A tyrosine sits at the heart of this binding site, offering both an aromatic ring to pack against and a hydroxyl for hydrogen bonding. It belongs to our target, a virulence factor domain-containing protein from Alphaproteobacteria. Every structure here is computed, and every change in binding is a prediction rather than a measurement.

The target: MAKLSVLYWRDIPTLVEGRDKDGVKKVELSKRFSELVDMIAMQKGLVGTDQYLQNWKRKRLPDSDFSASQSVHDLVQEFEERYEKIRNDALTSLE

Our starting minibinder, 91 residues long: MEEKREEIKKLIKEFVEKNLSEKYLKIVIEMFEAYWSKYFGKGNLNKDAIKFFIYEFSNELIDLYVEHPKEDSELKDFHEFFIKIKKILEQ

The binder's third helix meets that tyrosine, Tyr52, and reaches the target's strands, while its fourth lies along target residues Asp50 to Lys57. Each mutant is built from the best binder so far, the reference, and compared with it.

## Positions 72 and 83

We change aspartate 72 to glutamine and isoleucine 83 to tyrosine, and predicted affinity falls. In the reference, loop residue Asp72 grazes target Arg58 and Arg60, while Ile83 rests against target Asp50. The mutant cannot be placed reliably, and we cannot separate the two effects.

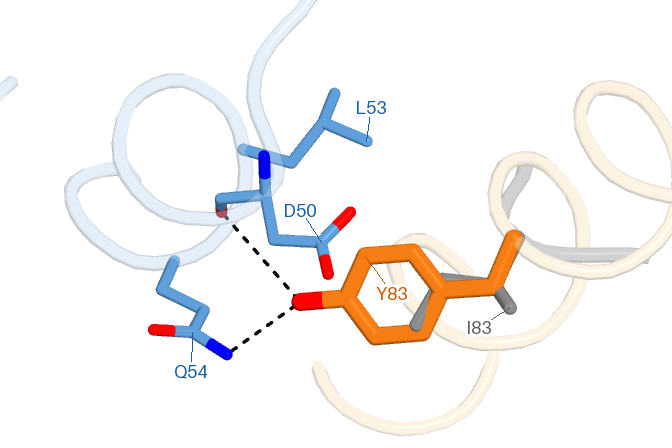
Isoleucine 83 to tyrosine, with the old side chain gray, the new one orange, and target Asp50, Leu53 and Gln54 blue. These views use one predicted model apiece and draw its polar contacts as dashes; only those that persist from model to model count as bonds in the text.

## Position 86

With lysine 86 to proline, predicted binding is weaker. The lysine only brushes target Gly48 and Asp50. There is no dependable model of this complex, but proline lacks a backbone amide hydrogen and probably disturbs the fourth helix.

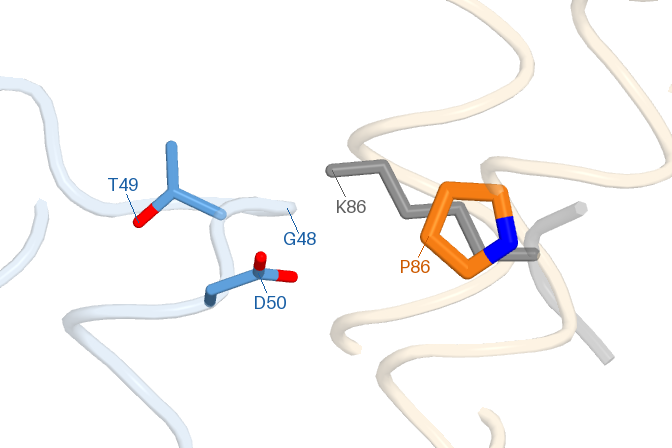
Lysine 86 to proline, with target Gly48, Thr49 and Asp50.

## Positions 67 and 70

Pairing glutamate 67 to aspartate with lysine 70 to arginine lowers predicted affinity. Glu67 forms a salt bridge with target Lys26 and a backbone hydrogen bond with target Arg19; loop residue Lys70 has a backbone hydrogen bond with target Arg58. Both charges survive, and the mutant's uncertain placement leaves the loss unexplained.

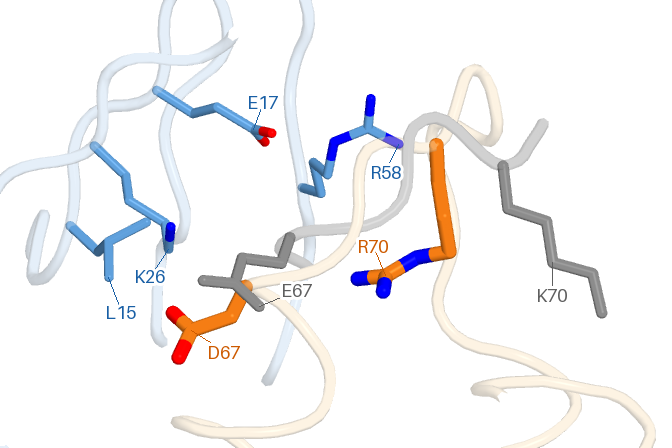
Glutamate 67 to aspartate and lysine 70 to arginine, with target Leu15, Glu17, Lys26 and Arg58.

## Positions 55 and 67

Now take tyrosine 55 to lysine with glutamate 67 to aspartate: predicted binding weakens. Tyr55, on the third helix, hydrogen-bonds to target Asp38 and nestles against target Val47 and Tyr52. Losing its ring may hurt, but Glu67 changes too, and the new contacts are unclear.

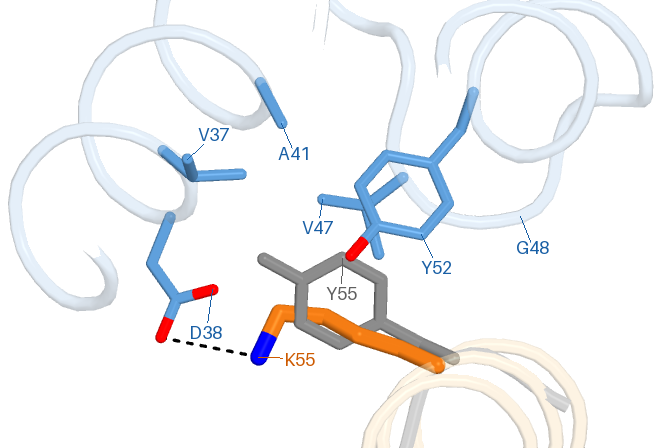
Tyrosine 55 to lysine, with target Asp38, Val47 and Tyr52.

## Position 75

Changing leucine 75 to arginine reduces predicted affinity. From the fourth helix, the leucine leans on target Trp56 and Lys57. No convincing arrangement emerges for arginine, whose charge may be unwelcome beside that lysine.

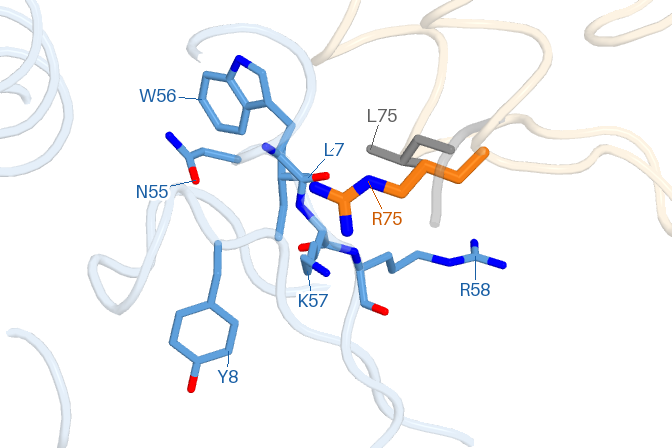
Leucine 75 to arginine, overlaid on the reference's pose, with target Trp56, Lys57 and Arg58.

## Position 55

For tyrosine 55 to phenylalanine, predicted binding is weaker. The ring stays, but the hydroxyl that bonds to target Asp38 goes. Although the mutant's position is uncertain, this suggests that the hydroxyl matters.

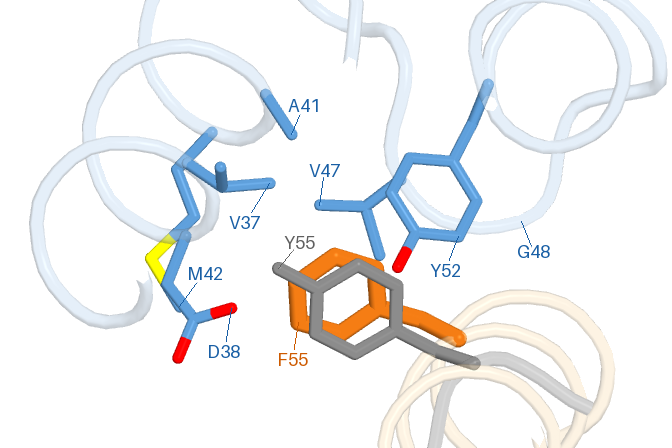
Tyrosine 55 to phenylalanine, with target Asp38, Val47 and Tyr52.

## Position 58

We mutate serine 58 to aspartate, and predicted affinity drops. This third-helix serine makes only glancing contact with target Tyr52 and Leu53. Lacking a trustworthy model, we can only suspect that a charge is costly near these largely nonpolar side chains.

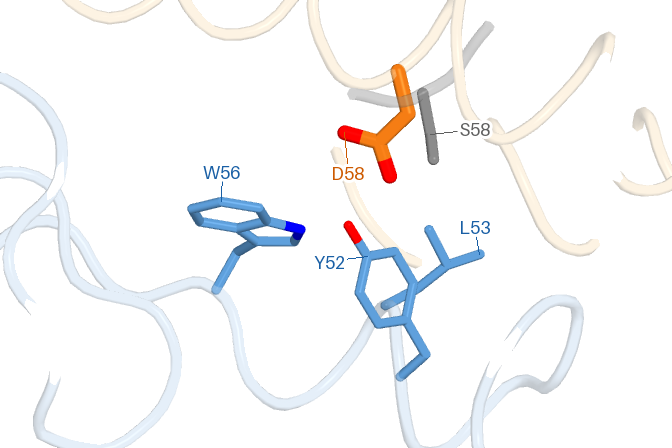
Serine 58 to aspartate, with target Tyr52, Leu53 and Trp56.

## Position 66

With valine 66 to serine, predicted affinity rises, giving us a new reference. Late in the third helix, valine packs against target Leu7, Leu15 and Arg58; serine merely skims that area. Binder Pro69 now meets target Arg58, but binder His68 loses its backbone hydrogen bond there, and binder Glu67 its salt bridge. These contacts do not explain the gain.

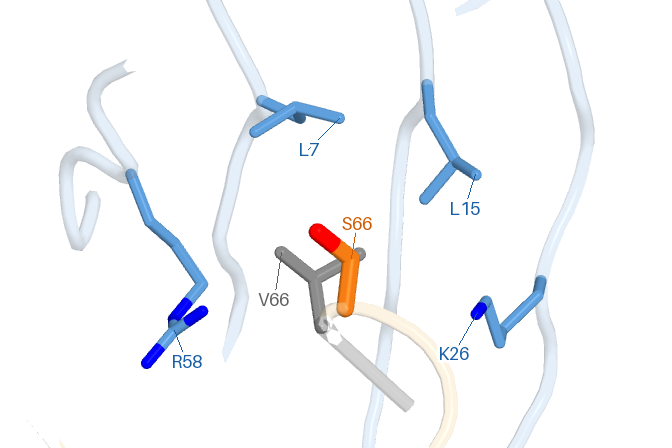
Valine 66 to serine, with target Leu7, Leu15, Lys26 and Arg58.

## Position 55

Mutating tyrosine 55 to arginine makes predicted binding far weaker. Arginine could in principle pair with target Asp38, yet no reliable complex results. It probably cannot reproduce the ring's fit against target Val47 and Tyr52.

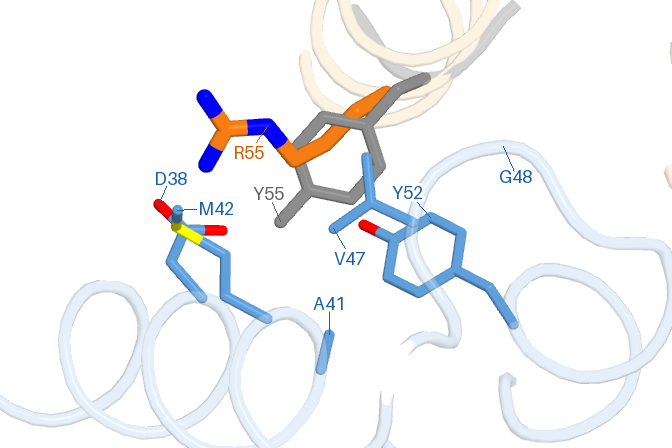
Tyrosine 55 to arginine, with target Asp38, Val47 and Tyr52.

## Position 63

Next is aspartate 63 to phenylalanine, and predicted binding is stronger. The third-helix aspartate sits near another negative charge, target Glu28. Phenylalanine instead packs against that residue and target Leu7, Thr14 and Trp56. Relieving repulsion and covering nonpolar surface may both help. We carry this mutation forward.

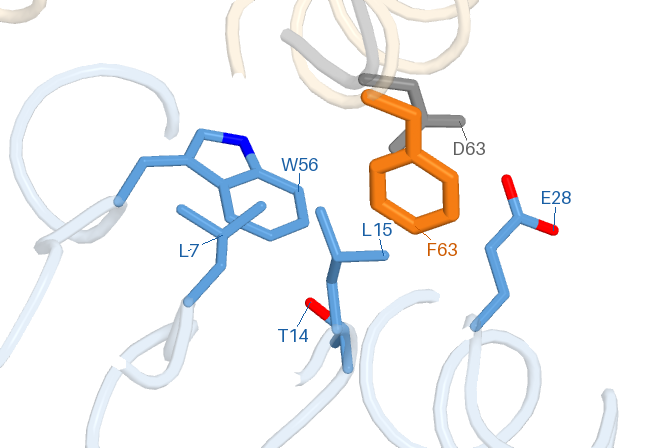
Aspartate 63 to phenylalanine, with target Leu7, Thr14, Glu28 and Trp56.

## Positions 55 and 67

When we combine tyrosine 55 to glutamate with glutamate 67 to aspartate, predicted affinity falls steeply. In this reference, Tyr55 also touches target Ala41, and Glu67 again pairs with target Lys26. The mutant's contacts are unresolved. An acid facing target Asp38 seems unfavorable, though either mutation could contribute.

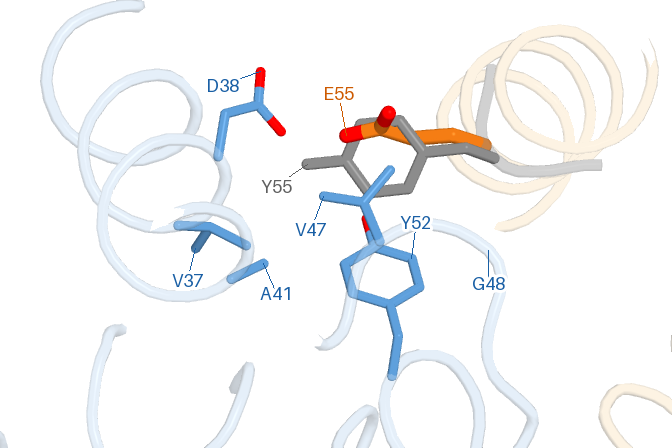
Tyrosine 55 to glutamate, with target Asp38, Ala41, Val47 and Tyr52.

## Positions 66 and 67

Together, serine 66 to asparagine and glutamate 67 to arginine leave predicted affinity about the same, so the reference stands. Position 66 still touches the target lightly. Arg67 finds no stable partner, giving up the salt bridge to target Lys26, while binder Lys86 gains one with target Asp50. The Lys26 bridge may therefore be dispensable.

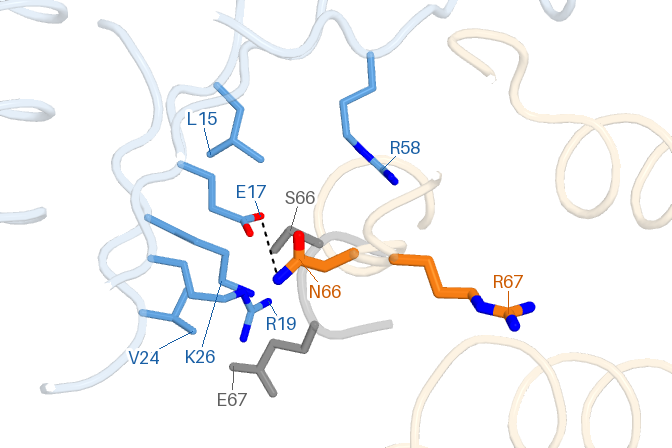
Serine 66 to asparagine and glutamate 67 to arginine, with target Glu17, Lys26 and Arg58.

## Position 59

After changing asparagine 59 to aspartate, we see much weaker predicted binding. This third-helix residue keeps its hydrogen bond to target Tyr52, but stops packing against it and brings a negative charge near target Asp38. Repulsion is a likely cause, and a salt bridge gained between binder Lys86 and target Asp50 does not compensate.

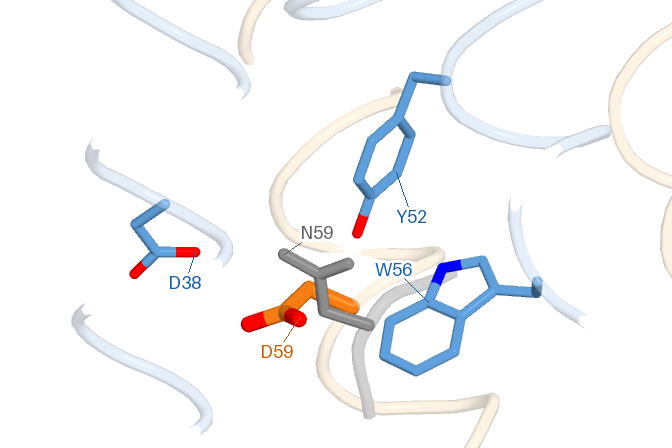
Asparagine 59 to aspartate, with target Asp38, Tyr52 and Trp56.

## Position 55

On its own, tyrosine 55 to lysine lowers predicted affinity. Lysine replaces the hydrogen bond to target Asp38 with a salt bridge and still reaches target Val47 and Tyr52. However, it misses target Ala41, and binder Asn59 stops packing against Tyr52. Charge pairing apparently cannot replace a ring bearing a hydroxyl.

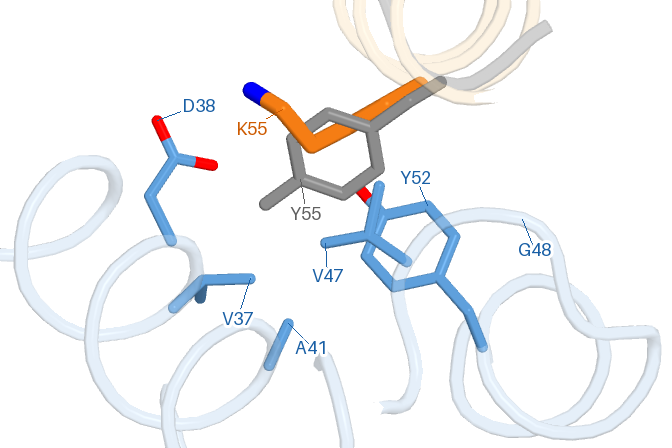
Tyrosine 55 to lysine, with target Asp38, Ala41, Val47 and Tyr52.

## Position 62

With isoleucine 62 to lysine, predicted affinity drops sharply. From the third helix, isoleucine covers target Leu7 and Trp56. The mutant finds no credible placement, plausibly because this hydrophobic patch offers a buried charge no partner.

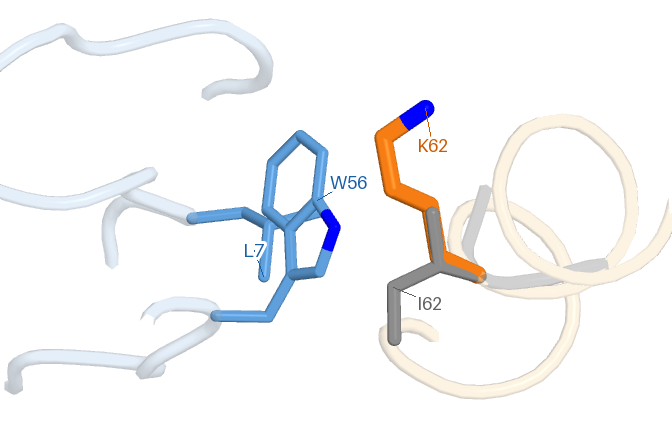
Isoleucine 62 to lysine, with target Leu7 and Trp56.

## Positions 67 and 79

We change glutamate 67 to serine and histidine 79 to isoleucine, and predicted binding is far stronger. This becomes the reference. Ser67 trades the salt bridge with target Lys26 for a hydrogen bond and packing. On the fourth helix, Ile79 meets target Leu53 and Gln54 as histidine does, perhaps with a better hydrophobic fit. Binder Phe63 and Ser66 gain backbone hydrogen bonds to target Lys26 and Arg58, respectively, and binder Lys86 switches from target Gly48 to Asp50. Neither mutation can take the credit alone.

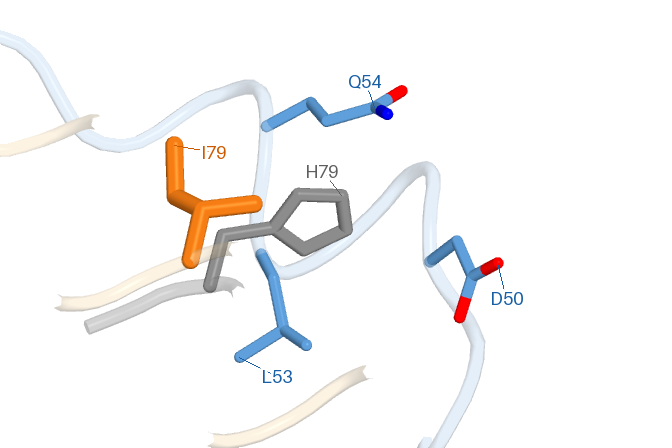
Histidine 79 to isoleucine, with target Asp50, Leu53 and Gln54.

## Positions 52 and 55

Combining phenylalanine 52 to serine with tyrosine 55 to lysine greatly weakens predicted binding. Both third-helix rings lie against target Val47, and neither replacement does. Lys55 pairs with target Asp38, but Ser52 makes no lasting contact. Lost packing around target Val47 and Tyr52 is the likely cost.

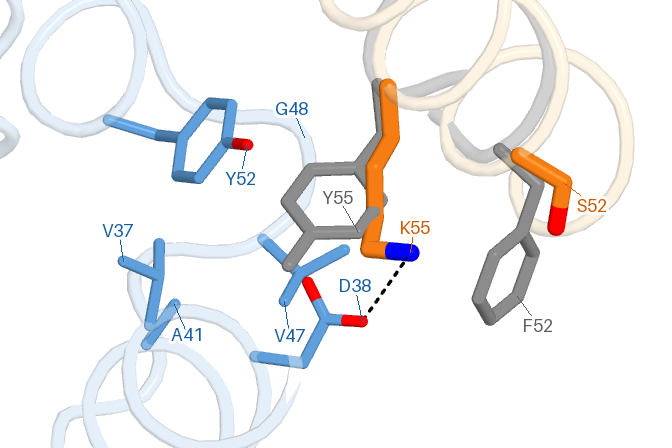
Phenylalanine 52 to serine and tyrosine 55 to lysine, with target Asp38, Val47 and Tyr52.

## What this target wants

The best design carries valine 66 to serine, aspartate 63 to phenylalanine, glutamate 67 to serine and histidine 79 to isoleucine. Its interface is confidently modelled, and its predicted binding is far stronger than the starting design's.

Its sequence: MEEKREEIKKLIKEFVEKNLSEKYLKIVIEMFEAYWSKYFGKGNLNKDAIKFFIYEFSNELIFLYSSHPKEDSELKDFIEFFIKIKKILEQ

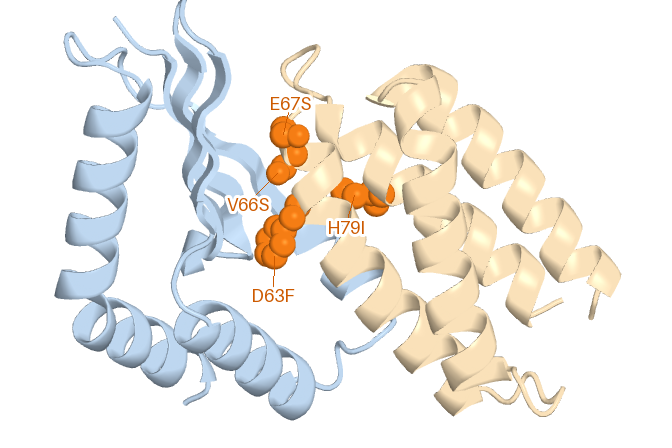
The final complex, with the target pale blue, the binder pale orange, and side chains that differ from the start as orange spheres.

The predictions favor tyrosine at binder position 55, bonding to target Asp38 while packing against target Val47 and Tyr52, with Phe52 and a neutral Asn59 flanking it on the binder. They favor hydrophobic side chains at binder positions 62, 63 and 75, around the patch formed by target Leu7 and Trp56. They also favor a small, polar serine at binder position 66 and, tested only as a pair, serine at 67 with isoleucine at 79.

They disfavor acids near target Asp38 or Glu28, charges against the nonpolar surfaces, and proline at binder position 86. A new salt bridge, by itself, is no assurance of stronger predicted binding.